Substitutions in a nanobody against the DNA-binding transcriptional regulator RstA

The starting design is a nanobody (VHH) that sits across helices and loops of RstA from Roseobacteraceae, using all three CDRs and part of its framework. Structures and outcomes alike are computer predictions, with no laboratory measurement behind them.

Target sequence: MLIVESDAALGRVWQRHLERHGIWVRLEHDQQGALDALGAMRCDLIILDIILTRSSAFAIADAAERRFPGVPILFVSKTSFFSDGSVFGLCANARAFVSADTPPDDLTAMVEHYARSG

Starting design: QVQLQESGGGLVQAGGSLRLSCAASGSTIRSYVIGWYRQAPGKQRELVAVITRRGALSADSVKGRFTISRDNAKNTVYLQMDSLRPEDTAVYYCNAHSTDESGGDYWGQGTQVTVSS

Numbering is sequential along each chain rather than by an antibody scheme, and residues are the binder's unless marked as the target's. V33, V50, T52 and L57 cover a hydrophobic patch formed by target F58, A59, F82 and L90. R53 and R54 form salt bridges with the acidic pair of target D62 and E65, while CDR3 reaches target Q31, S55, S56 and R66. Each round is compared with the baseline, the best design so far.

Round 1. A56T in CDR2 and T99V in CDR3 leave predicted binding about the same, and neither is kept. Position 56 only grazes target L90 with either side chain. V99 retains the backbone hydrogen bond to target R66 but loses threonine's side-chain bond to it, along with the packing against target A59 and D62. The hydroxyl appears dispensable here, although new contacts, such as L57 against target F58, may compensate.

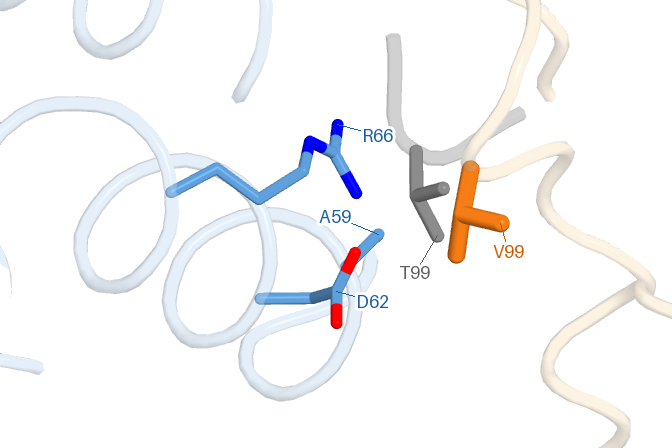
T99V is shown with target A59, D62 and R66, with the old side chain in gray, the new one in orange and target residues in blue. In every panel, a dashed line is a polar contact in that particular model; the text goes by what most predictions agree on, which may be fewer bonds.

Round 2. With R54I in CDR2 and D100P in CDR3, the design is predicted to bind worse, so the baseline stands. R54 pairs with target E65 and rests on target L90, whereas D100 is peripheral. The variant cannot be placed reliably, but isoleucine cannot form the salt bridge and proline restricts the loop backbone, so either could be responsible.

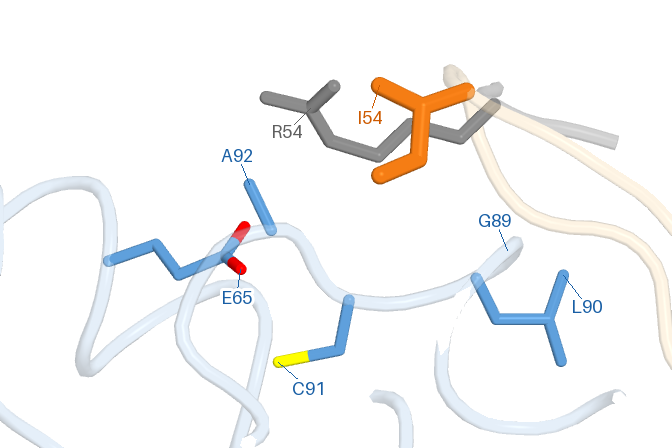
R54I is shown with target E65, G89, L90, C91 and A92.

Round 3. V50D and R54K, both in CDR2, give a large predicted loss and are dropped. V50 lies against target F58 in the baseline; the variant's contacts are uncertain. Burying a carboxylate beside an aromatic ring is costly and is a plausible cause. Lysine preserves the charge at 54, but its shorter reach toward target E65 could also matter.

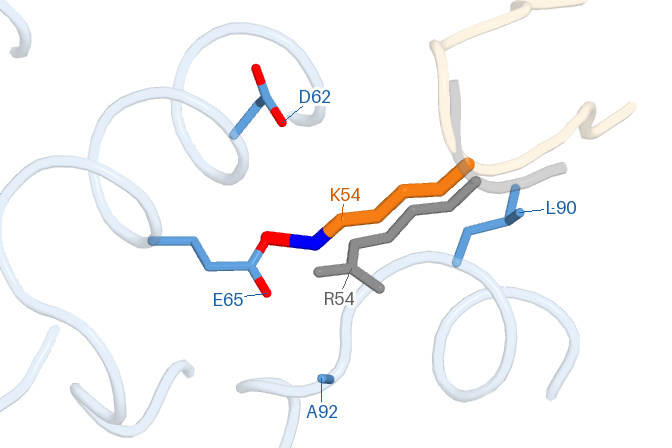
R54K is shown with target D62, E65, L90 and A92.

Round 4. V50I in CDR2 and S98N in CDR3 make little difference to predicted binding, and the baseline is unchanged. Isoleucine meets target F58 as valine does, suggesting room for one more aliphatic carbon. Position 98 bonds to target Q31 through its backbone, and that bond survives the change of side chain.

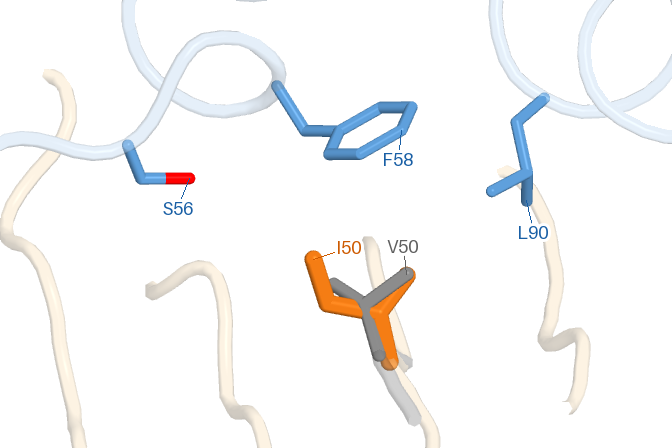
V50I is shown with target S56, F58 and L90.

Round 5. S58Y in CDR2 and D100G in CDR3 are predicted to be roughly neutral together and are not retained. Both lie at the margin: S58 skims target F81 and F82, and tyrosine still only brushes the latter. Glycine keeps a faint contact with target L35 while losing one with target R66, so the acid at 100 seems to add little.

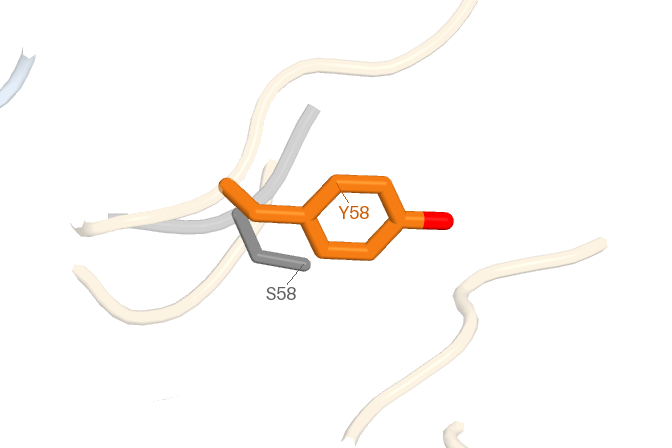
S58Y is shown, with no target residue close enough to be drawn.

Round 6. T52D in CDR2 and T99S in CDR3 produce a predicted loss, leaving the baseline in place. T52 rests on target L90, and T99 lies against target A59 and D62. No dependable pose emerges for the variant. Serine keeps a hydroxyl, while aspartate brings charge beside a leucine, which makes T52D the likelier cause on chemical grounds.

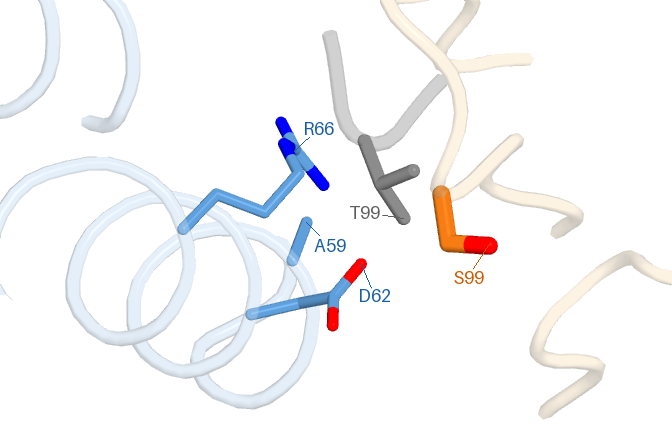
T99S is shown with target A59, D62 and R66.

Round 7. The variant with V33N in CDR1 and T99K in CDR3 is predicted to bind worse and is set aside. Its placement is unresolved, so any explanation rests on the baseline. Asparagine would put a polar amide where V33 covers target F58 and A59, and lysine would bring a long, positive side chain near target R66.

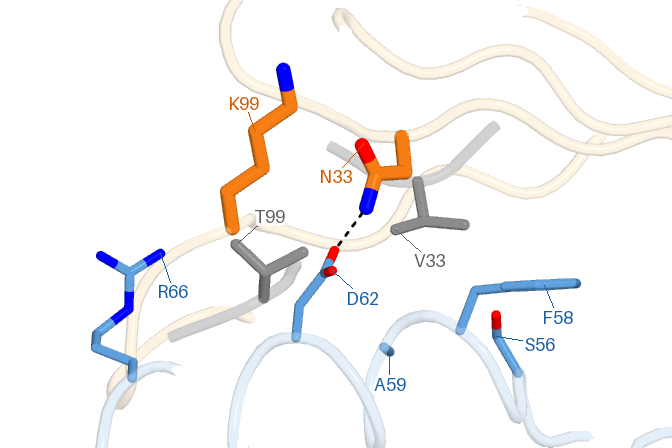
T99K and V33N are shown with target S56, F58, A59, D62 and R66.

Round 8. T99E and D105F, both in CDR3, lead to a predicted loss and are discarded. Glutamate might pair with target R66, but it could also be crowded by target A59 and repelled by target D62. Phenylalanine removes a polar group lying loosely beside target R54. Without a trustworthy model of the complex, both explanations are tentative.

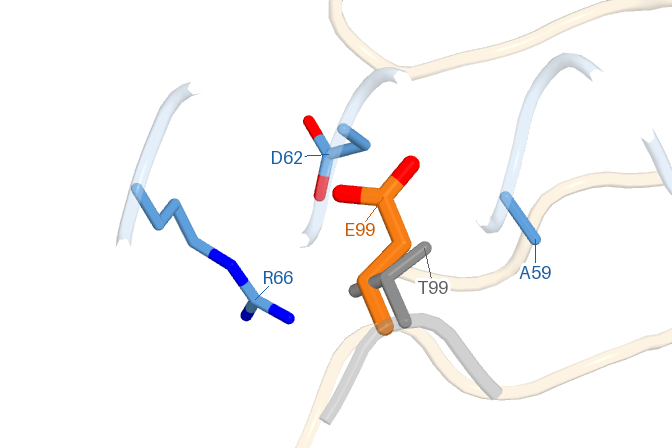
T99E is shown with target A59, D62 and R66, with the variant laid onto the earlier design's pose.

Round 9. Combining V50F in CDR2 with D100N in CDR3 worsens predicted binding, and the baseline holds. The new contacts cannot be established. Since the peripheral position 100 accepts glycine in round 5, suspicion falls on phenylalanine, which may be too bulky for the space beside target F58 that accommodates valine or isoleucine.

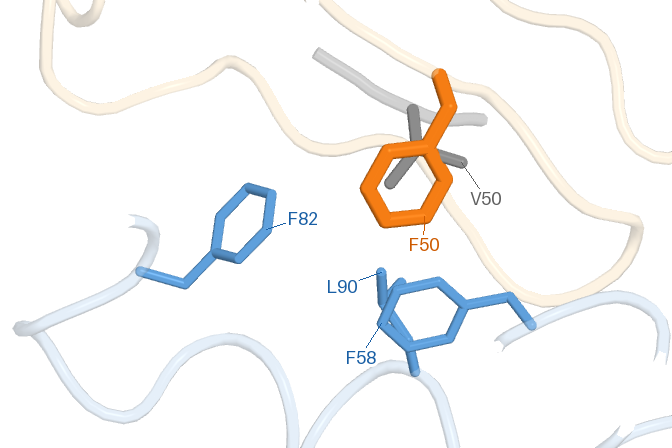
V50F is shown with target F58, F82 and L90.

Round 10. With H97E and T99S, both in CDR3, the design is predicted to bind better and becomes the baseline. E97 gives up histidine's hydrogen bond to target Q31, stays against target S55, and bonds to both the backbone and side chain of target S56. A carboxylate is well suited to accepting such paired bonds. S99 keeps threonine's contacts and adds packing on target A63 and a hydrogen bond to target D62. Either substitution may contribute, and the presence of T99S here strengthens the case against T52D in round 6.

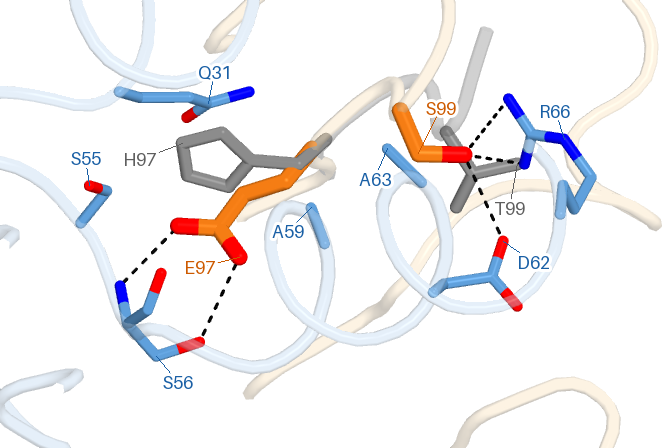
T99S and H97E are shown with target Q31, S55, S56, A59, D62, A63 and R66.

Round 11. G55W in CDR2 and E97T in CDR3 bring a large predicted loss and are not carried forward. The variant has no well-defined position on the target. Threonine is probably too short to reproduce glutamate's bonds to target S56. G55 hardly meets target L90, but replacing a flexible glycine with tryptophan could distort the CDR2 turn.

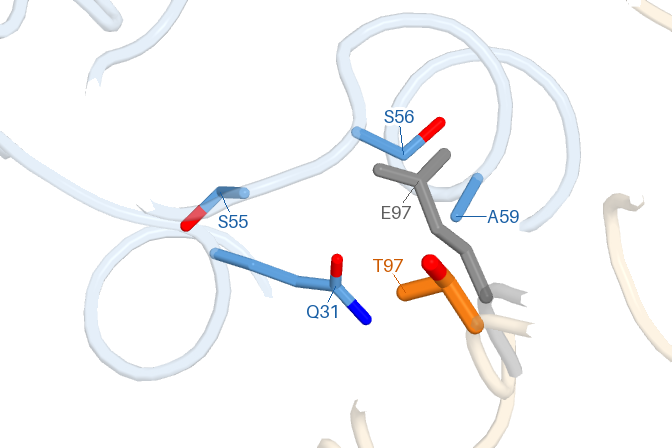
E97T is shown with target Q31, S55, S56 and A59.

Round 12. R54W and A59Y, both in CDR2, yield a design predicted to bind worse, so neither is adopted. Tryptophan cannot replace arginine's salt bridge to target E65, and tyrosine adds bulk where alanine lightly touches target F81 and F82. The new geometry is uncertain. Like rounds 2 and 3, this suggests a preference for arginine at 54 without isolating it.

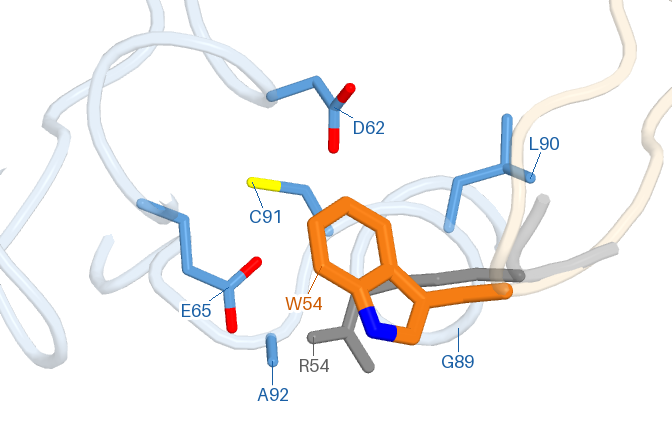
R54W is shown with target D62, E65, G89, L90, C91 and A92.

Round 13. For S58R in CDR2 with S99R in CDR3, the predicted loss is large and the baseline stays. S58 is marginal, near target F82, whereas S99 fits closely against the helix bearing target A59, D62, A63 and R66. The variant cannot be positioned with confidence, but arginine at 99 plausibly overfills this site and repels target R66.

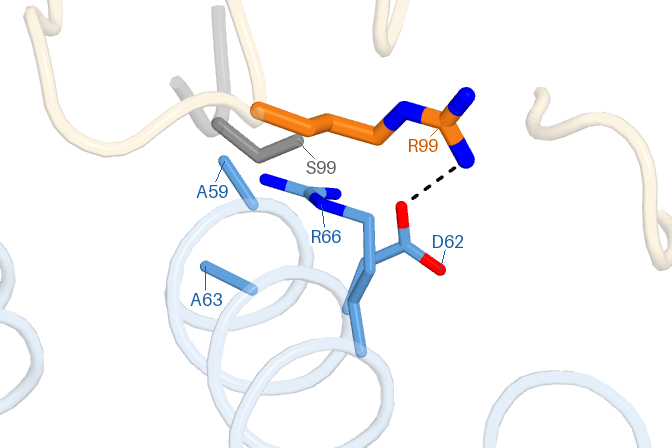
S99R is shown with target A59, D62, A63 and R66.

Round 14. S98T and G103R, both in CDR3, leave predicted binding essentially level and are not kept. T98 loses the backbone hydrogen bond to target Q31 and only brushes target A59, suggesting that this bond is not critical. G103 grazes target Q32 and L35, and arginine, despite its length, makes just a faint contact with the former.

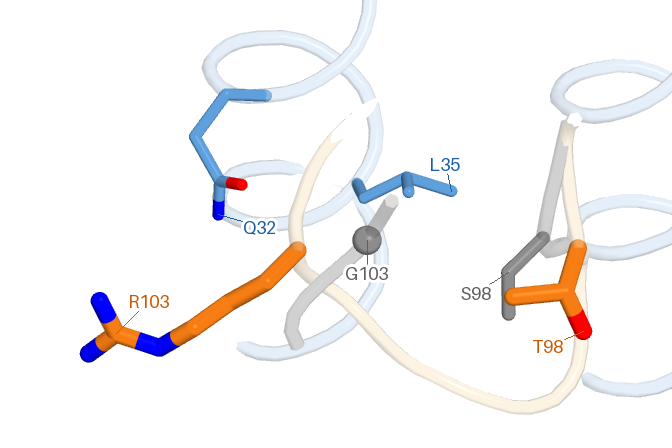
S98T and G103R are shown with target Q32 and L35.

Round 15. D100E and G104Q, both in CDR3, have no clear effect on predicted binding, so the baseline remains. The longer acid at 100 still only skims target L35 and R66. Glutamine at 104 finds no lasting partner, where glycine lightly touches target Q31. Both positions appear to lie outside the close-fitting interface.

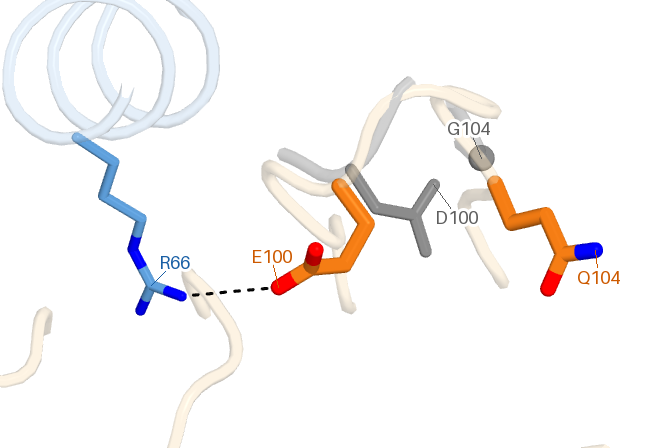
D100E and G104Q are shown with target R66.

Round 16. L57A in CDR2 and G103D in CDR3 give a predicted gain, and both enter the baseline. Alanine keeps leucine's contacts with target F82 and L90 but loses target S86. Nearby, V50 now reaches target L90, while T52 packs against target F58 and bonds to the backbone of target L90. The smaller side chain may let CDR2 settle closer. D103 has no stable partner on the target, so contacts do not explain any share it has in the gain.

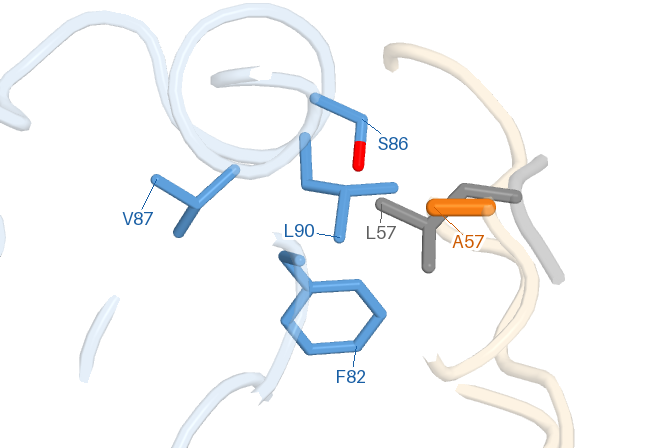
L57A is shown with target F82, S86, V87 and L90.

Round 17. With E101S and D105N, both in CDR3, the design is predicted to bind better, and both are retained. S101 stays against target L35 and adds a backbone hydrogen bond to target Q32. Where D105 has only glancing contacts, N105 bonds to target Q31 and the backbone of target R54. An amide can donate hydrogen bonds as a carboxylate cannot, which may help, although the two substitutions are not tested separately.

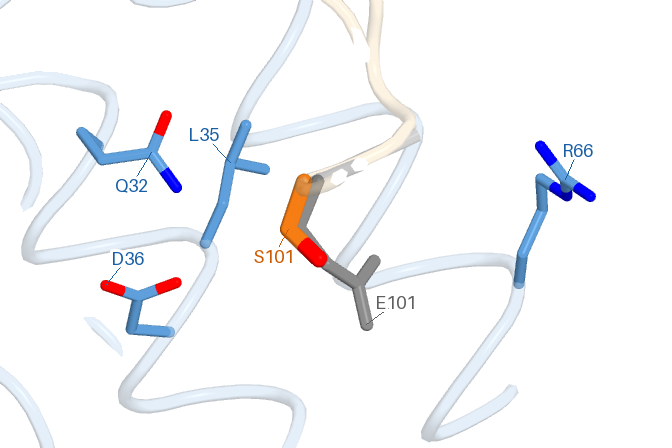
E101S is shown with target Q32, L35, D36 and R66.

The best design overall is that of round 17, carrying L57A, H97E, T99S, E101S, G103D and D105N. It is predicted to bind far better than the start, with moderate confidence in the modelled interface.

Final design: QVQLQESGGGLVQAGGSLRLSCAASGSTIRSYVIGWYRQAPGKQRELVAVITRRGAASADSVKGRFTISRDNAKNTVYLQMDSLRPEDTAVYYCNAESSDSSDGNYWGQGTQVTVSS

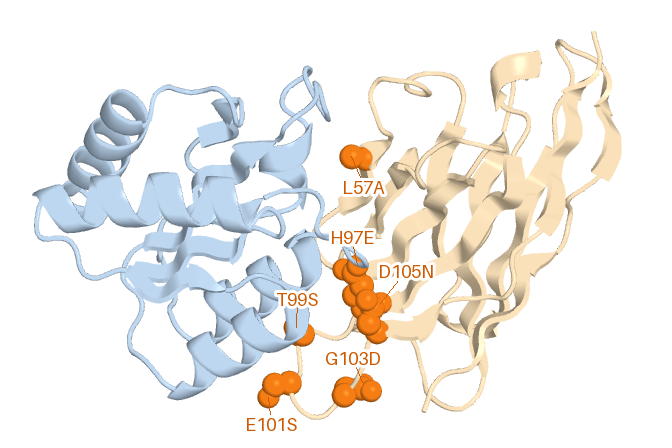
The whole final complex is shown with the target in pale blue, the binder in pale orange and side chains that differ from the start as orange spheres.

The predictions favor compact, uncharged side chains over the patch of target F58, A59, F82 and L90: valine at 33, valine or isoleucine at 50, threonine at 52 and alanine at 57. Beside them, R53 and R54 supply salt bridges to the acidic pair of target D62 and E65. Framework D60 and K63 hold the target loop from S80 to D84, though they, like R53, are never varied. In CDR3, the favored residues form hydrogen bonds: glutamate at 97 to target S56, a small serine at 99 to target R66, serine at 101 through its backbone to target Q32, and asparagine at 105 to target Q31 and R54.

The predictions argue against charge or polar amides on the hydrophobic patch, an aromatic ring at 50, long charged side chains at 99, and giving up R54 or E97. Because substitutions come in pairs throughout, each single-position preference remains an inference.